The target was the coenzyme Q-binding protein COQ10 START domain-containing protein from a Marinimicrobia bacterium, or possibly one domain of it.

Target sequence: MKKYYTVCLSLLFTFSKFVFSGNLGSKPTNLLNSLHDNNGWEVIDSSSNNLVSIKEIPGRDLFAVMVKKEINLPKEILQDVIMDINNYKQFLKSSGSFISNEIKRTTEFVDGYQFIPINIPFFDNREYFFRMYPSGFKDDDSISIIHWYLLNEQRPILKKKDHSATYLNHGAGLWVAENQFNNKTSFSYRIYMDPGGSLPTFLIDLINKTSVVNIFEDAIAEAQNRYLKRN

Starting binder: MTPEELSDLIVELVIAFLEQDDYTEDQLFDMVVDELEARGIDASSPKVLGLIKTLVQMIKNDPFLIHNYRRRQGQ

Structure prediction before any mutation:
């Protein structure tokens, strides 16, 4: 009996990496422009902590959501936190079965994968691949914009998948930081995400609002913590 | 009845009850179960009870979502 079995087993482990295999889709320029446009936002919560607004998106039944807060922090403070895809589980308070993995990083963008637990009886969890750019969308000396959009579904041959999930094909988001005249920075997170066809619209609004506010607050808190540690 | 239709009904009931009084989560749960059964909808399965409990908790803990719900119904 020859000892080739060990070599064969070693070669099998080399196929565990994610490989994008299909058309990734197009950047949703109209959606990103709609999120960027300051017109059309209706304030629905102006309580003491955050300003929360919604916006109708042409041709869609669902609202975009924006969370906004003015903070005495540099406009660049969120970059390292938001671009750190693998660390989202560490700083998000509701991290349960949430998964956030970096797939690919270049000098211009990062591609990621996220699994979003819904944990509602009868309804599937959600998952998506996304591409995120730290710059290159309407940013300038006083405005820092991180933008992302969802990629078409990918079929990684060797990726383990422990949960049933509905794939999300359409969505985009902007992290906007704008210097204000008063030495504060206006931070906002603006997002639209089509949740797929298996959730009622009101559940989607409920999940999206809660998730967007919580993500925004946790990201700001992580950025403040990193800033204090560096300074 | 589909899970989507059942979910829509449960949310409608919870919001309607909260417009009457600031009921607790446990009160809302019991009231929804009673109303579903009064309408001939079997609410006895653990999965349906879990759905009711989950939706009651979500709506009770985020009252601005009543505003969004009413806005969408008025569109």

All structures and binding changes below were computed, not observed in an experiment.

The first mutant was L51F/Y69L. Binder L51, in helix 3, rested against the target's loop residues P121 and F122, while Y69 in helix 4 had no steady contact. This pair was predicted to bind far worse than the starting binder, which remained the working design. The model could not place the mutant reliably. Phenylalanine may have been too bulky at 51, but the two substitutions were not separated.

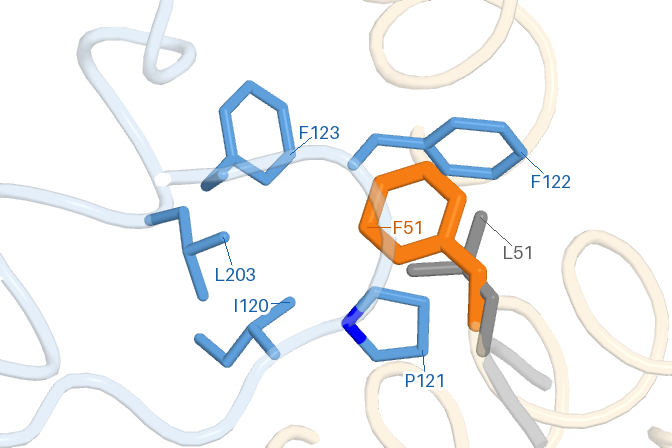
L51F near target P121 and F122, with the old side chain in gray, the new one in orange and target residues in blue. The close-ups each come from a single predicted structure, whose polar contacts are dashed; the discussion ignores those that don't recur across predictions.

In P3L/R72Y, the original P3 touched target F122 and F123. Binder R72 formed a salt bridge with target D205, hydrogen-bonded to the D61 backbone and lay against L62, F63 and T201. The working design came out as much the better predicted binder. L3 kept the proline's partners, but Y72 reached only T201, and binder S7 lost target F123. Giving up the arginine's contacts with little in return was a plausible cause, though P3L may have contributed.

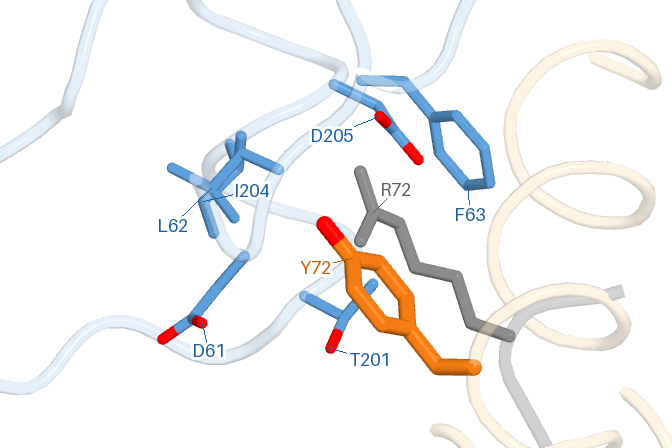
R72Y with target D61, L62, F63, T201 and D205.

E4D/D8F changed helix 1, where E4 met target F123 and P200, and D8 only grazed P200 and F202. According to the model, it likely diminished binding, and it was dropped. F8 settled against target F202, but D4 only brushed F123, S198 and P200. Aspartate is one carbon shorter than glutamate, so lost reach may have outweighed the new aromatic contact.

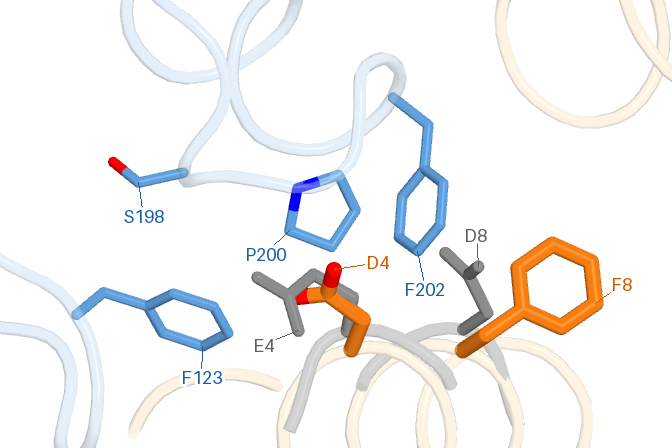
E4D/D8F with target F123, S198, P200 and F202.

Next came L65W/Y69F in helix 4, replacing a leucine that touched target L206 and a tyrosine with no steady partner. It appeared to have little effect on predicted binding and was not kept. Both new rings met target F202, and position 65 no longer touched L206, which suggested that one hydrophobic contact had been traded for another.

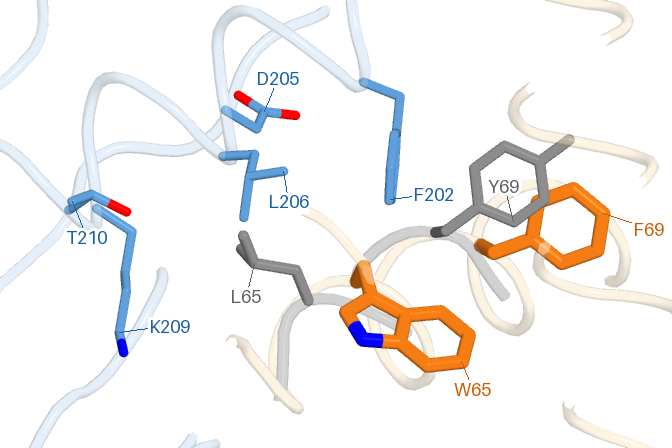
L65W/Y69F with target F202 and L206.

D8E lengthened the binder aspartate that sat at the edge of target P200 and F202. Grafting it onto the working design left the modelled grip about the same, so D8 stayed. E8 made only glancing contact with target P200 and T201, and binder K47 lost target P121. Neither acid seemed to contribute much from this peripheral spot.

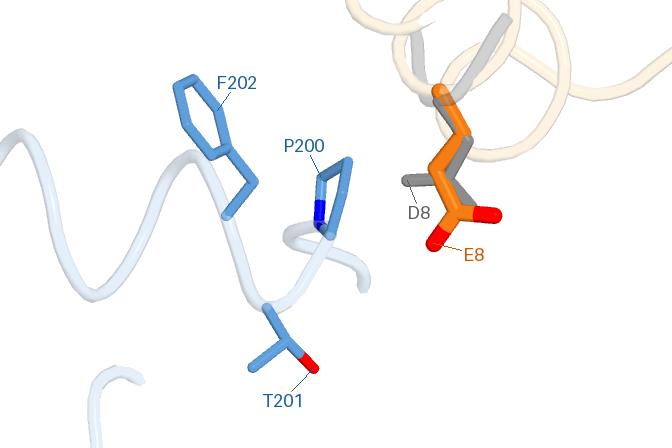
D8E with target P200, T201 and F202.

L51V changed only the leucine lying against target P121 and F122. Given this substitution, the binder was expected to bind far worse, and it was discarded. No dependable pose emerged. Valine is hydrophobic too, but it is shorter, branches at the beta carbon and suits helices less well. The site therefore seemed to need leucine's reach and shape as well as its greasiness.

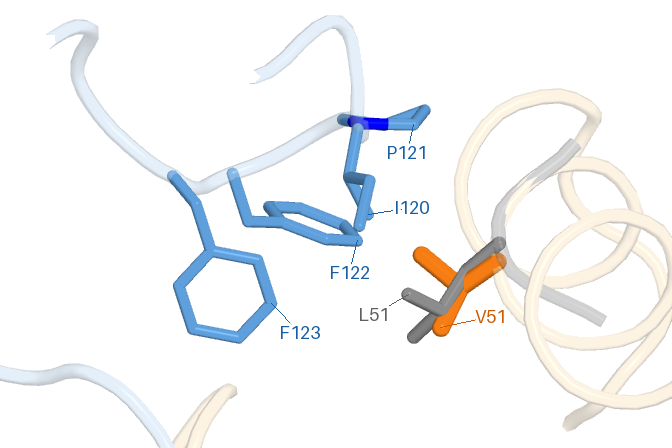
L51V with target I120, P121, F122 and F123.

L51N/R72N put asparagine in place of both that leucine and the arginine paired with target D205. The target was predicted to be bound far more weakly than by the working design, which stood. Again the model found no convincing placement. A polar amide would be a poor partner for target P121 and F122, and since L51V alone had been so costly, position 51 could have accounted for the result.

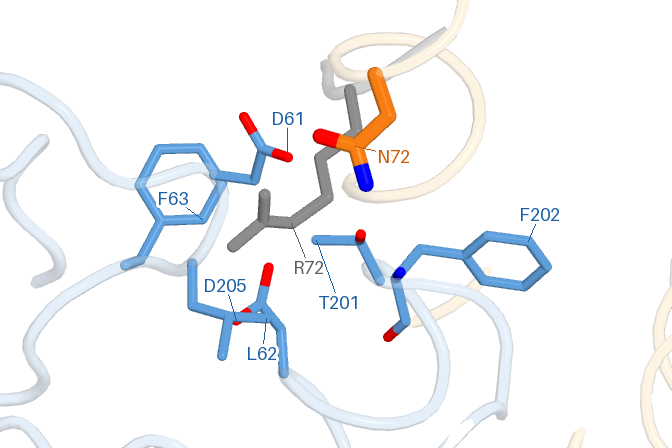
R72N with target D61, L62, F63, T201 and D205.

G50K added a long side chain to helix 3, where the glycine had scarcely reached target P121. The mutant matched the working design as a predicted binder and was not adopted. K50 leaned on P121, but binder T54 lost target I120, so the gain and loss may have cancelled.

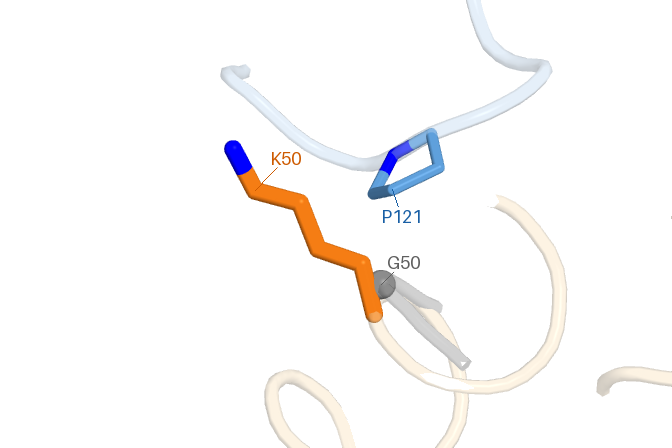
G50K with target P121.

R72K swapped one cation for another at the binder position touching target D61, L62, F63, T201 and D205. The model suggested essentially no effect on binding, and the arginine stayed. K72 kept the D205 salt bridge and the F63 contact but lost the rest. The backbone hydrogen bond to D61 was apparently dispensable here.

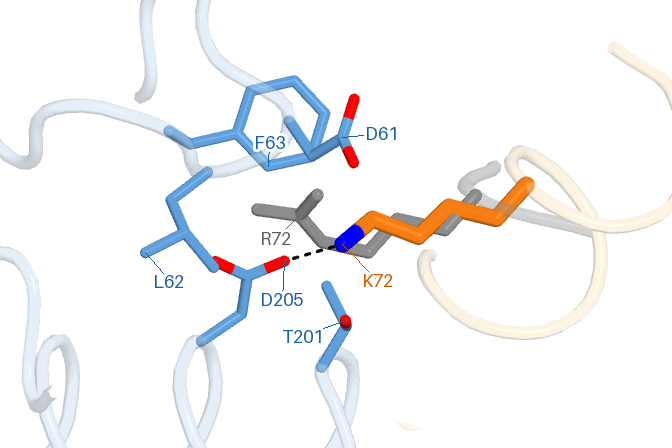
R72K with target D61, L62, F63, T201 and D205.

L65H made the binder's contact with target L206 more polar. It appeared to make little difference to computed binding and was set aside. H65 only skimmed target F202. Elsewhere, binder I59 gained F202, F64 gained D45 and H67 formed a hydrogen bond to E42. Together with L65W/Y69F, this suggested that leucine was not essential at 65.

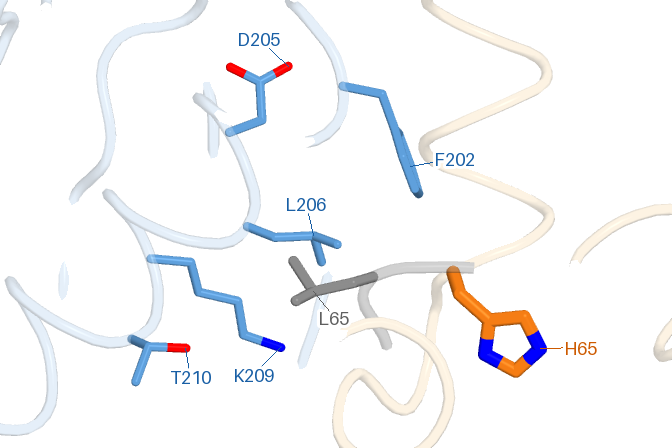
L65H with target F202 and L206.

D62Y/F64L altered the binder loop before helix 4. D62 had a salt bridge with target K209, and F64 lay against I44 and K209. Adding the pair left the predicted hold on the target roughly unchanged, and neither was carried forward. Y62 met target L206 and T210, L64 met D45, and binder R71 lost F63. The tyrosine's new packing may have offset the missing salt bridge and phenyl ring.

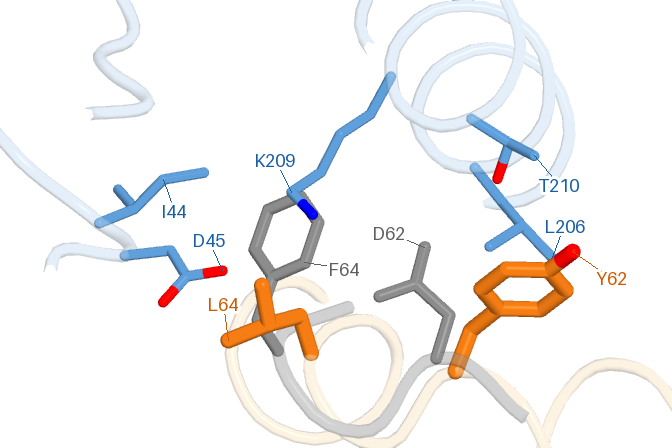
D62Y/F64L with target I44, D45, L206, K209 and T210.

L65R/R72F replaced the leucine on target L206 and the arginine that paired with D205 and touched the D61 to F63 loop. With both in place, the binder was expected to bind better, and this became the working design. The pose shifted. R65 had no steady contact, while F72 met target F202. Binder M58 gained target I207, I59 gained F202 and F64 gained D45. The E4 contact with target P200 was lost, as were the salt bridges from binder D62 to K209 and R71 to E42.

The new seating seemed to favor hydrophobic packing over charge pairs, though neither substitution could be credited alone. The similar tyrosine at 72 had fared very differently alongside P3L, so an aromatic ring there was no general recipe.

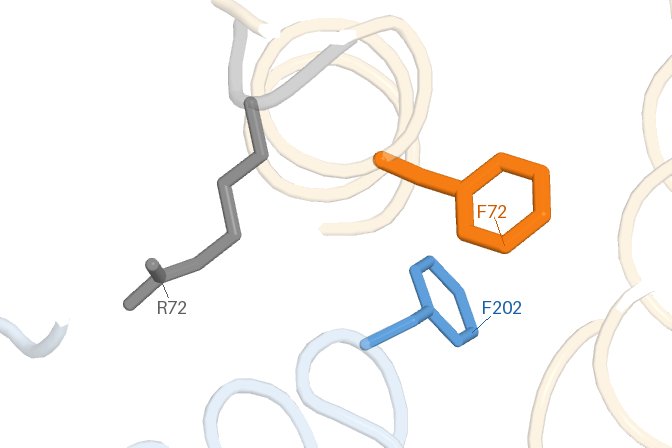
R72F with target F202, the old binder laid onto the new pose.

V11Y enlarged a helix 1 residue that already touched target F202. The model predicted far stronger binding than for the working design, and the substitution was carried forward with L65R/R72F. Y11 kept the same partner. Binder S7 and L55 also picked up F202 and E4 regained P200, while S7 left F123 and N68 left F202. Tyrosine probably covered the target's phenyl ring more fully than valine and helped seat the neighboring residues. As a lone substitution, it could take the credit.

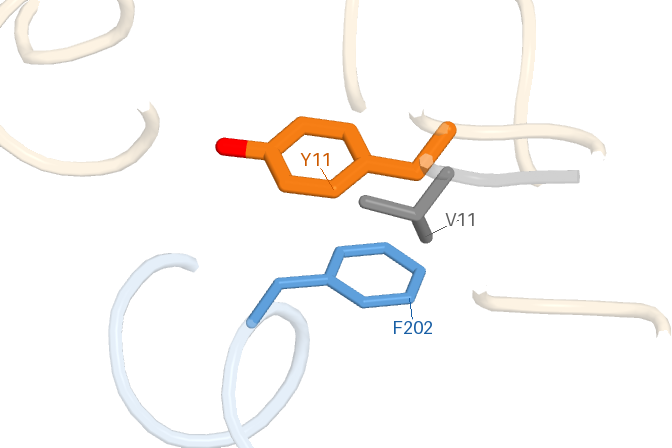
V11Y with target F202.

F64M/R71Y was built on that design. By then, binder F64 touched target I44, D45, V52, K209 and V213. Binder R71 held the D205 salt bridge, D61 backbone hydrogen bond and F63 contact that had once belonged to R72. The working design was by far the better predicted binder and was retained.

M64 reached only target I44 and D45, and Y71 lay against I54 and F63 without either polar bond. Binder F72 gained target D205, but I59 lost F202, D62 lost L206 and N68 lost D205. Both the emptier site around 64 and the missing charge at 71 could have mattered.

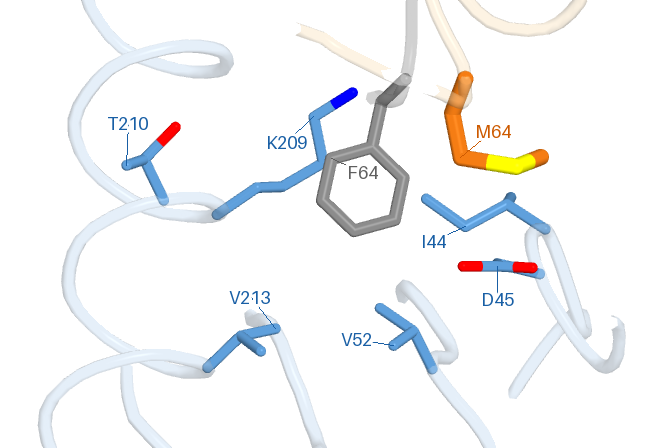
F64M with target I44, D45, V52, K209 and V213.

M58R/R71A changed the same arginine along with M58, which nestled among target I120, L203, L206 and I207. The pair appeared to impair predicted binding and was rejected. R58 hydrogen-bonded to the backbone of target I118 and kept I120 and L206, but lost L203 and I207. A71 had no steady contact, while binder Q75 gained target T201. A charge in a hydrophobic patch and the lost D205 salt bridge were both plausible costs.

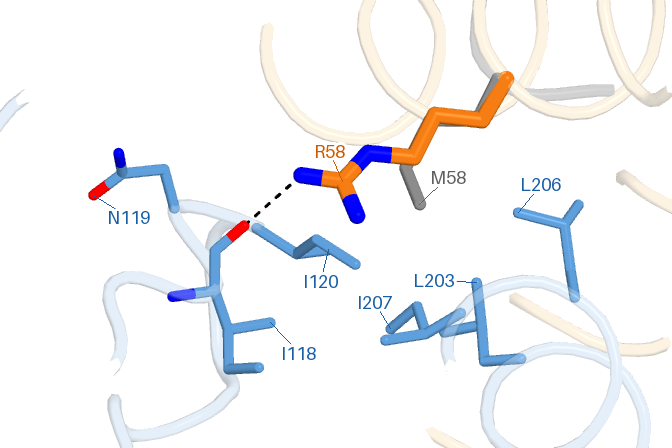
M58R with target I118, I120, L203, L206 and I207.

The best design overall was V11Y/L65R/R72F. It had a confidently modelled interface and was predicted to bind far better than the starting binder.

Final binder: MTPEELSDLIYELVIAFLEQDDYTEDQLFDMVVDELEARGIDASSPKVLGLIKTLVQMIKNDPFRIHNYRRFQGQ

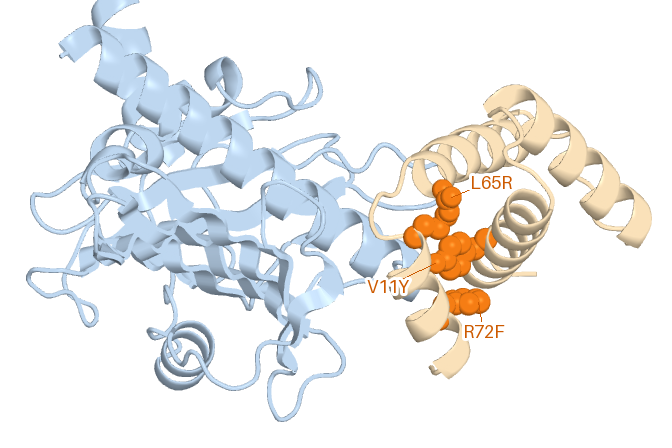
The final complex, with the target in pale blue, the binder in pale orange and the side chains that differ from the start as orange spheres.

The predictions favored a mostly hydrophobic binder face covering the target's I120 to F123 loop and the helix bearing F202, L203, L206 and I207. The clearest preferences were tyrosine at binder position 11, joining S7, L55 and I59 around target F202, and leucine at 51 against P121 and F122. With less direct evidence, they also favored methionine at 58, phenylalanine at 64 beside target I44, V52 and V213, and glutamate at 4, long enough to hydrogen-bond to target S198. A cation near target D205 recurred, supplied first by R72 and later by R71.

Binder positions 8, 50 and 65 tolerated some change. R65 and F72 were supported only as a pair, and neither was a steady contact in the final model. The changes to avoid were replacing L51, shortening E4, and removing R71 along with the hydrophobic side chain at 58 or 64.